# Side-chain swaps in a nanobody against a Chloroflexota DeoR-type protein

The target is an HTH deoR-type domain-containing protein from Chloroflexota: MKLTRQSKIRELVEDRGQISVIELNQLLSVSEATIRRDLEELAQMGWIRRAHGGAIKVERAEREPPILMRQQEQSAEKKRIGKTAASMVSKGQTIFLGSGSTVETIVPHIRHVEDLAVITNSVPVINQLAGLSNVEMIVIGGMLRQSELSMVGHIAEMAVREFRADLVFMGMRAIDAEHGFTSDFMPEATTDRAILQIAPHAVVVADHTKFGRVSTMFLAPVTAVRTIITDKALNATIVSELQDKGLAVHLV

The starting nanobody, numbered sequentially rather than by an antibody scheme: EVQLQASGGGFVQPGGSLRLSCAASGYISVFQVIGWFRQAPGKEREFVSAIHTIGDATTYYADSVKGRFTISRDNSKNTVYLQMNSLRAEDTATYYCAPSRSASLVSRPSQYEYWGQGTQVTVSS

Folding the sequences together gives this model.
């Protein structure tokens, strides 16, 4: 009965994304105290995440499809996110642009910024900015990750550490308020960790599908950044959890 | 922690203008909204105006100031401005700027993280 009850709770959280203790009390006809105990046990095992008066889904991130396929997913959301992120960019700044289909959407909106310096490890970013006389580019070399079209690894990591930027813009594979930013490729995780250190503010740009997910490799706690830009479809409970950690979460 | 400093108050005749500044000690994008509130002696703090810190600069105005006040921001200076035109005696108050991490219910003082010292605006004939 306890194992069957806890399996039912897991199913309900999976199906609904989140559920309250009150709802579980009504659906399962057991006391709120029993439900709270079940939720704590499930959370300790990593099956769910505790939230205000209930539980939310924690998904394991699957292997990410190639960037060229991801460019077609959540396209309207990514375009709004990129436009909003570009509003932070001013004349005379040095910025880092990371890899990822969301970061790419920033580039059309900054092509005209005067005296802009761009540091990047992303082939798509290089291609979009090459030849512009108003943009000075610093291209981070390294091992090419073919699926992401980005330079990663030890040489990239060392090169990144030689620079400072005013702002960093980067995407994330998986974002969870409790478990942090996580990735599915170690050379990228170590390179991204170095990227997080080169500016006073790092800005994460990601559509809502990246949240509530955990991948295999820890990159950093969510408190490593102060600003996230995402779309309005992000679950309000997740927004509250991130805000409780001190992050500004911009919904666009 | 990023701090906000309000300034630019003073004495002005009815119909005159003032520009208030809210200067941040760091990037204002760590907050979602910066709001202006005012408080006259013996009255509750009331909403004046608010602005989103990034993007298209979505703005909000209390009905009593709409058309007379303009809120704006300069991200390169980490500063939010309140341009007050056509000032009236009823605009006399201490003006405060405050940050919020939420764009919900921007007119509610409870949505704002903290309040600093204000700047006095006095409109008298």
């Amino acid at each position: 009965m306890k194992l069957t009850r806890q399996s039912k709770i897991r199913e309900l959280v999976e199906d609904r994304g989140q559920i309250s203790v009150i709802e579980l009390n009504q659906l399962l006809s057991v006391s709120e105290a029993t439900i709270r105990r079940d939720l704590e046990e499930l959370a300790q095992m990593g099956w769910i995440r505790r939230a205000h008066g209930g539980a939310i889904k924690v998904e394991r991130a699957e292997r990410e499809p190639p960037i060229l396929m991801r460019q077609q997913e959540q396209s309207a959301e990514k375009k709004r996110i990129g436009k909003t992120a570009a509003s932070m960019v001013s004349k005379g700044q040095t910025i880092f642009l990371g890899s990822g289909s969301t970061v790419e959407t920033i580039v059309p909106h900054i092509r005209h910024v005067e005296d802009l310096a761009v540091i990047t490890n992303s082939v798509p970013v290089i291609n979009q900015l090459a030849g512009l006389s108003n943009v000075e580019m610093i291209v981070i070399g390294g091992m090419l990750r073919q699926s992401e079209l980005s330079m990663v690894g030890h040489i990239a990591e060392m090169a990144v550490r030689e620079f400072r930027a005013d702002l960093v813009f980067m995407g994330m594979r998986a974002i969870d308020a409790e478990h942090g930013f996580t990735s599915d490729f170690m050379p990228e995780a170590t390179t991204d960790r170095a990227i997080l250190q080169i500016a006073p503010h790092a800005v994460v740009v990601a559509d809502h599908t990246k949240f509530g997910r955990v991948s295999t490799m820890f990159l950093a706690p969510v408190t490593a950044v102060r600003t996230i830009i995402t779309d309005k479809a992000l679950n309000a409970t997740i927004v509250s959890e991130l805000q409780d950690k001190g992050l500004a979460v911009h919904l666009v | 922690e990023v701090q906000l400093q309000a300034s630019g108050g003073g004495f002005v005749q009815p119909g005159g203008s003032l520009r208030l500044s809210c200067a941040a000690s760091g990037y204002i994008s760590v907050f979602q909204v910066i709001g202006w509130f005012r408080q006259a002696p013996g009255k509750e703090r009331e909403f004046v105006s608010a602005i989103h810190t990034i993007g298209d600069a979505t703005t909000y105005y209390a009905d009593s100031v709409k058309g007379r006040f303009t809120i704006s921001r300069d991200n390169s200076k980490n500063t939010v401005y309140l341009q007050m035109n056509s000032l009236r005696a009823e605009d006399t108050a201490t003006y405060y700027c405050a940050p919020s991490r939420s764009a919900s219910l921007v007119s509610r003082p409870s949505q704002y993280e903290y309040w600093g010292q204000g700047t006095q605006v006095t409109v008298s004939s």

All structures and outcomes here are computed, not measured by experiment.

1. In our computational screen, giving the nanobody threonine in place of Tyr27, valine in place of Ile54, alanine in place of Asp56 and arginine in place of Ser102 is predicted to weaken binding greatly. No reliable complex emerges. In the starting design, Tyr27 in CDR1 hydrogen-bonds to the backbone of target Asp166, while Ile54 in CDR2 nestles against target Thr84, Met88, Ile229 and His250. Shrinking both may cost contact, though no single swap can be blamed.

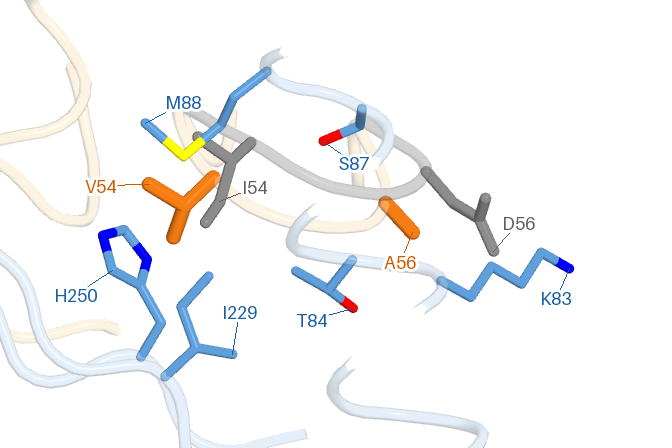
Valine in place of Ile54 and alanine in place of Asp56, overlaid on the earlier pose near target Lys83, Thr84, Met88 and His250, with old side chains gray, new ones orange and target residues blue. Dashes in these pictures mark polar contacts in a single prediction; some don't hold up in repeat predictions, and the text doesn't count them.

2. Substituting lysine in place of Ser29, isoleucine in place of Thr53, phenylalanine in place of Gly55 and tyrosine in place of Asp56 sharply reduces predicted affinity. The variant has no dependable placement. Ser29 uses its backbone to hydrogen-bond to target Thr227 and His250, as Gly55 does to target Ser87. Such close approaches probably leave little room for bulk.

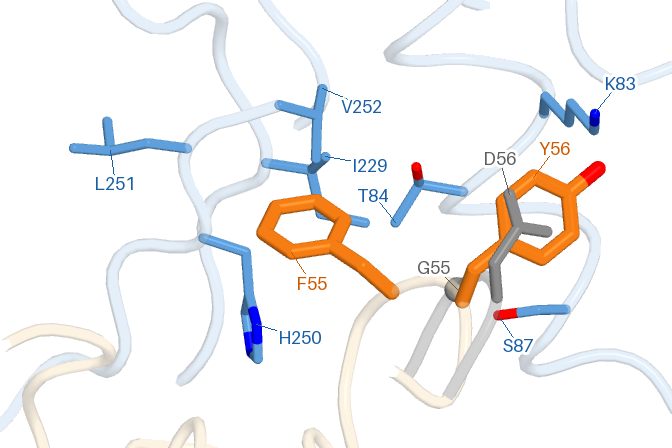
Phenylalanine in place of Gly55 and tyrosine in place of Asp56, overlaid on the earlier pose near target Lys83, Thr84 and Ser87.

3. With asparagine in place of Ser29, alanine in place of Val30, glutamate in place of Asp56 and glycine in place of Leu105, interaction with the target is predicted to be disfavoured. The binding mode is uncertain. Ser29 rests against target Met88, and Val30 against target His201 and Arg226, so disturbing this stretch of CDR1 is a plausible cause.

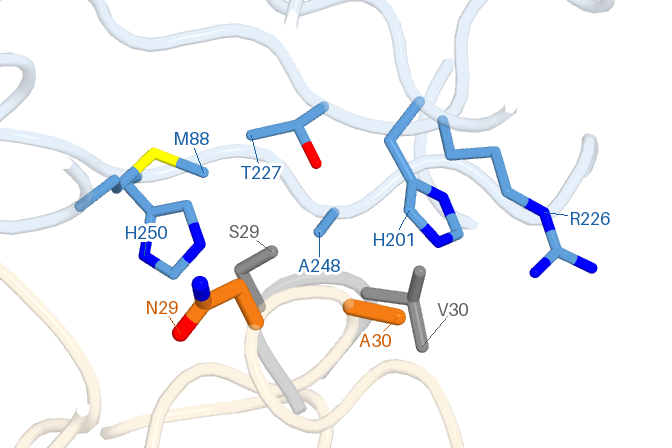
Asparagine in place of Ser29 and alanine in place of Val30, near target Met88, His201, Arg226 and Thr227.

4. The variant with leucine in place of Ile28, serine in place of Gln32 and serine in place of Ala103 seems, by prediction, to bind more strongly than the starting design. It becomes the running best. Gln32 hydrogen-bonded to the backbone of target Val249 and lay against His250, whereas Ser32 only grazes that strand. Positions 28 and 103 make no lasting contact before or after, so the swapped residues' contacts do not explain the gain.

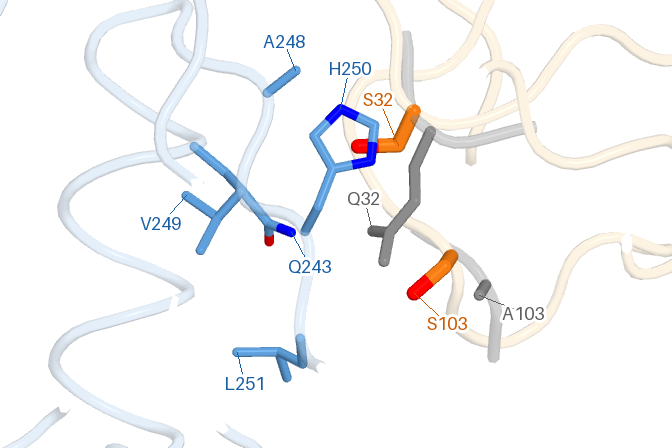
Serine in place of Gln32 and of Ala103, near target Gln243, Val249 and His250.

5. Arginine in place of Tyr27, serine in place of Ile54 and isoleucine in place of Arg101 are together predicted to weaken binding severely. No trustworthy complex results. In the running best, Arg101 in CDR3 hydrogen-bonds to target Gln243 and the backbone of Gly246. Isoleucine has no polar side chain to offer there, and serine cannot replace the nonpolar bulk of Ile54, so several losses may add up.

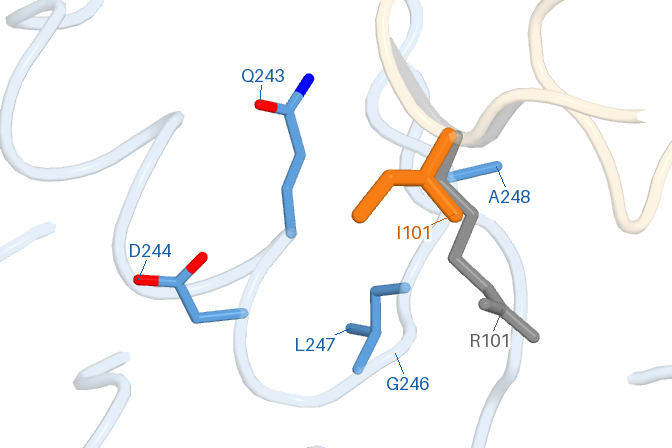
Isoleucine in place of Arg101, overlaid on the earlier pose near target Gln243, Gly246 and Leu247.

6. Threonine in place of Ser29 greatly reduces modelled affinity, and the binding mode becomes unresolved. In the running best, Ser29 touches target Met88 and hydrogen-bonds to His201 and, through its own backbone, to Thr227. Threonine keeps the hydroxyl but adds a methyl group. With only this swap made, the natural inference is that the site is too tight for a branched side chain.

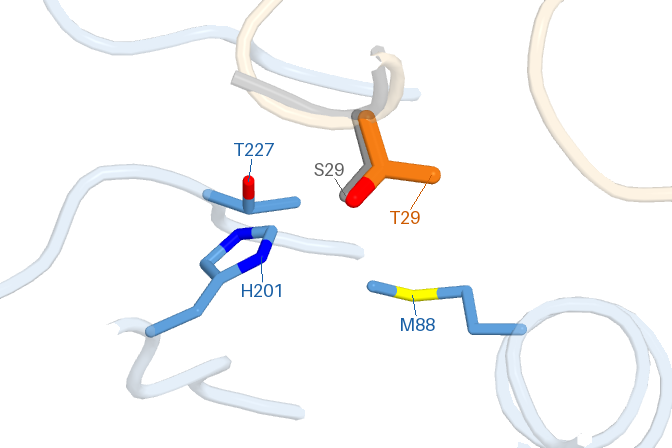
Threonine in place of Ser29, near target Met88, His201 and Thr227.

7. With asparagine in place of both Tyr27 and Ser29, histidine in place of Ile54 and threonine in place of Arg101, the computed interaction is strongly disfavoured. The nanobody finds no convincing position. All four original residues contact the target, so the cause cannot be assigned, though crowding at position 29 would fit the earlier variants.

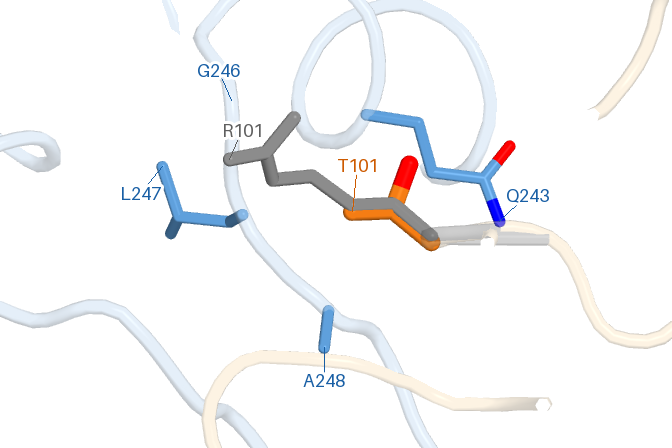
Threonine in place of Arg101, overlaid on the earlier pose near target Gln243, Gly246 and Leu247.

8. With asparagine in place of Tyr27, tyrosine in place of Phe31, lysine in place of His52 and glutamate in place of Asp56, the variant appears in the model to bind more strongly than the running best. All four swaps carry forward. Asn27 still touches target His201 but gives up the contacts with Asp166 and Leu167, so the tyrosine ring seems dispensable. Tyr31, like the phenylalanine, only brushes target Ala248 and His250. Lys52 just reaches target Leu251, and Glu56 stays clear. The unchanged Ser29 gains a hydrogen bond to target Thr227, which may help, but no individual swap can take the credit.

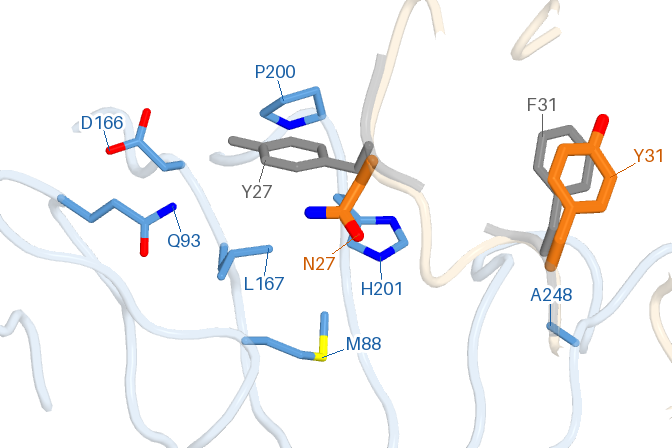
Asparagine in place of Tyr27 and tyrosine in place of Phe31, near target Asp166, Leu167, His201 and Ala248.

9. In our computational screen, arginine in place of Tyr31 is predicted to weaken binding. Both side chains merely skim target Ala248 and His250, with arginine also nearing Gly246, and the nanobody's Arg101 gains contact with target Gln243. These changes do not account for the loss. An aromatic ring may support CDR1 better than a flexible, charged chain.

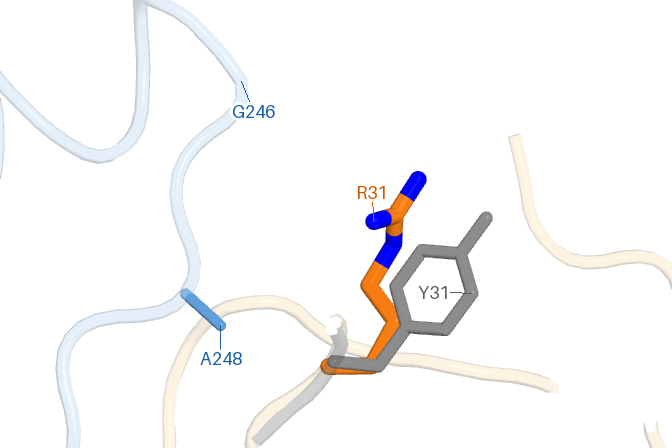
Arginine in place of Tyr31, near target Gly246 and Ala248.

10. Threonine in place of Val106 greatly enhances predicted affinity, and this variant becomes the running best. Neither residue at this CDR3 position has a persistent contact with the target. However, nearby Ser103 now hydrogen-bonds to target Gln243 and the backbone of Val249, and Ser29 sits more closely against target Thr227. Exchanging a methyl for a hydroxyl therefore seems to act indirectly, perhaps by settling CDR3 into a shape that presents Ser103 to the target.

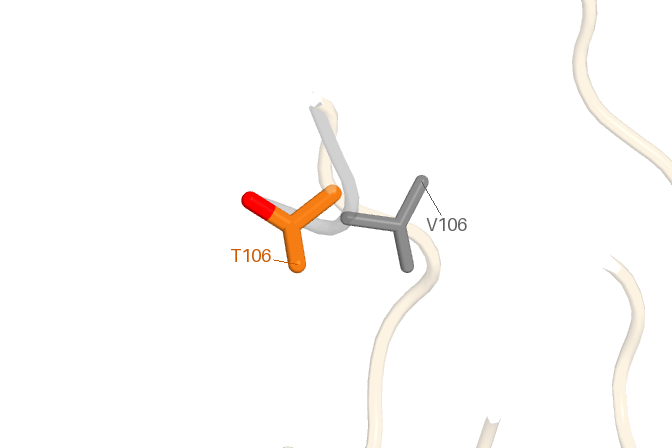
Threonine in place of Val106, with no target residue close enough to be drawn.

11. With isoleucine in place of Arg101, interaction with the target is expected to be disfavoured. Ile101 leans on target Gln243, but the hydrogen bonds to Gln243 and Gly246 disappear. Ser103 also loses its hydrogen bonds and its contact with target Leu251. A new salt bridge between the nanobody's Glu1 and target Arg226 does not compensate. Arg101 thus seems to anchor its CDR3 neighbours as well as making contacts of its own.

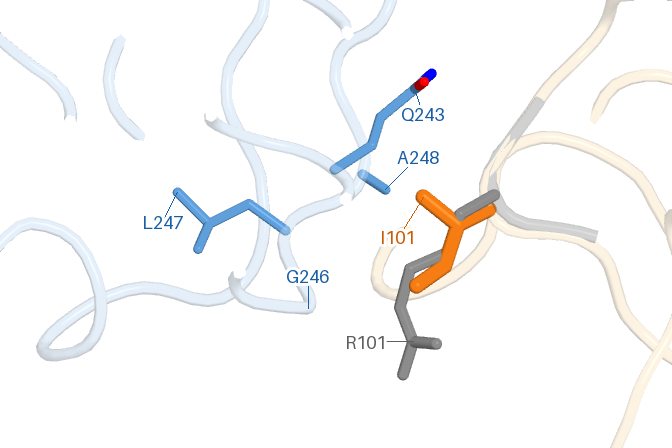
Isoleucine in place of Arg101, near target Gln243, Gly246 and Leu247.

12. The variant with glutamate in place of Ile54 looks, in the model, to bind far less strongly than the running best. No credible complex forms. Ile54 covers a largely nonpolar patch where target Thr84 and Met88, on a helix, meet Ile229 and His250, on strands. Burying a carboxylate there would be costly, since it must shed water. A need for well-fitting nonpolar bulk also agrees with the earlier valine, serine and histidine variants, although those carried other swaps.

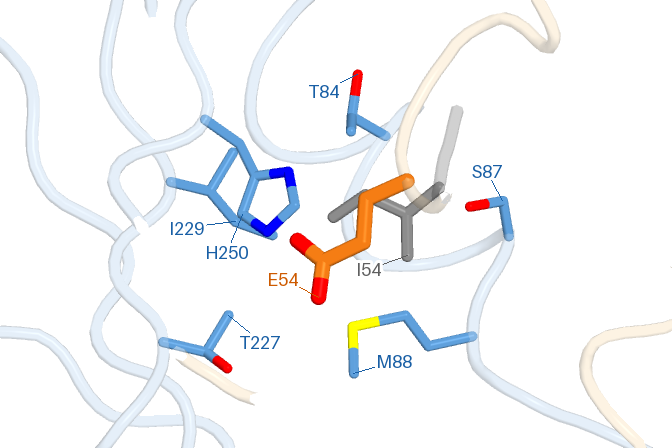
Glutamate in place of Ile54, overlaid on the earlier pose near target Thr84, Met88, Ile229 and His250.

13. Leucine in place of Ser29, glutamine in place of Thr53 and aspartate in place of Ser103 are together predicted to weaken binding drastically. The variant cannot be placed with confidence. Leucine lacks the hydroxyl with which Ser29 bonds to target His201 and Thr227, and aspartate puts a negative charge where Ser103 meets the backbone of target Val249. Either could be responsible, while Thr53 has only a marginal contact with target His250.

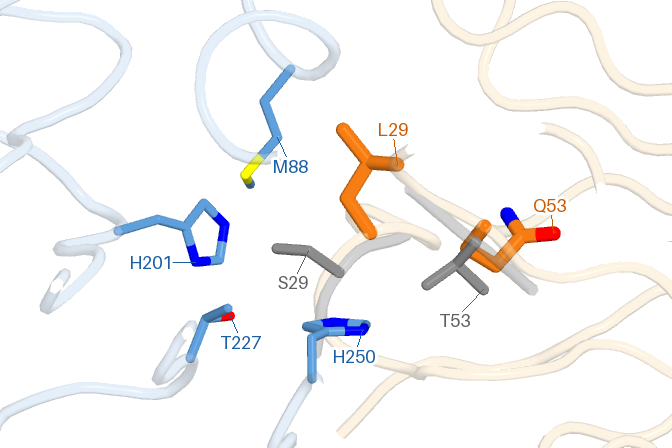
Leucine in place of Ser29 and glutamine in place of Thr53, near target Met88, His201, Thr227 and His250.

14. Restoring phenylalanine in place of Tyr31, aspartate in place of Glu56 and alanine in place of Ser103 reduces computed affinity. Contacts at positions 31 and 56 are unchanged. Ala103 still touches target Leu251 but, lacking a hydroxyl, loses the hydrogen bonds to Gln243 and Val249. That is the likeliest cause, though this variant does not isolate it.

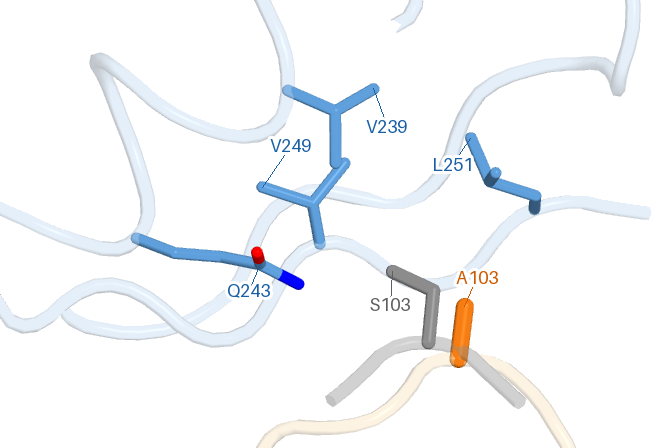
Alanine in place of Ser103, near target Gln243, Val249 and Leu251.

15. With threonine in place of Ser29, now on the current running best, interaction is predicted to be heavily disfavoured. As in variant 6, no reliable binding mode remains. Ser29 here fits against target Met88 and Thr227, with hydrogen bonds to His201, Thr227 and His250. Even the improved interface seems unable to absorb an extra methyl group at this spot.

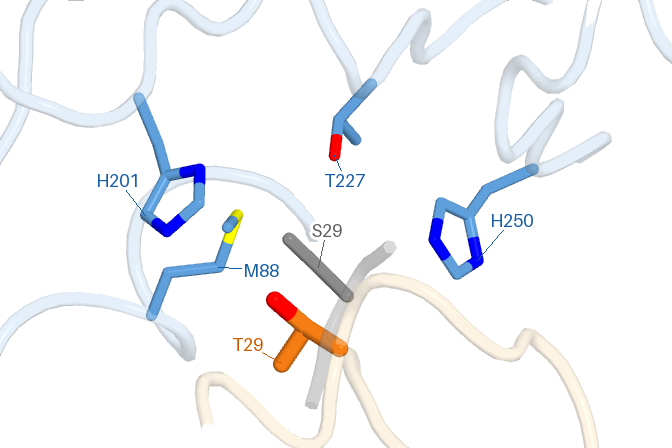
Threonine in place of Ser29, near target Met88, His201, Thr227 and His250.

The overall best is variant 10, which combines its own swap with those of variants 4 and 8. It has a confidently modelled interface and is predicted to bind far more strongly than the starting design.

Its sequence: EVQLQASGGGFVQPGGSLRLSCAASGNLSVYSVIGWFRQAPGKEREFVSAIKTIGEATTYYADSVKGRFTISRDNSKNTVYLQMNSLRAEDTATYYCAPSRSSSLTSRPSQYEYWGQGTQVTVSS

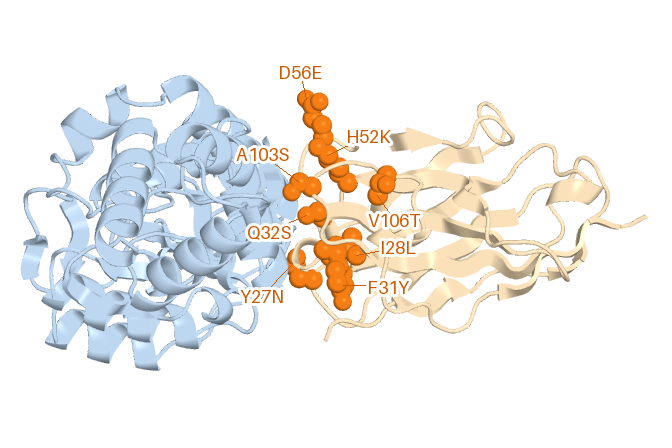
The whole final complex, with the target pale blue, the nanobody pale orange and side chains that differ from the start as orange spheres.

For this target, the predictions favour an interface carried by nanobody positions 29, 54, 101 and 103. Position 29 calls for serine, small and able to hydrogen-bond among target His201, Thr227 and His250. Position 54 suits a nonpolar isoleucine against target Met88 and Ile229. In CDR3, arginine at 101 and probably serine at 103 provide hydrogen bonds to target Gln243 and the backbone of Gly246 and Val249, and threonine at 106 appears to support them indirectly. Asn27, Val30 and Gly55 add contacts with target His201, Arg226 and Ser87, respectively, though none is tested alone. The predictions argue against anything larger than serine at 29, a negative charge at 54, isoleucine at 101 and arginine instead of the aromatic ring at 31.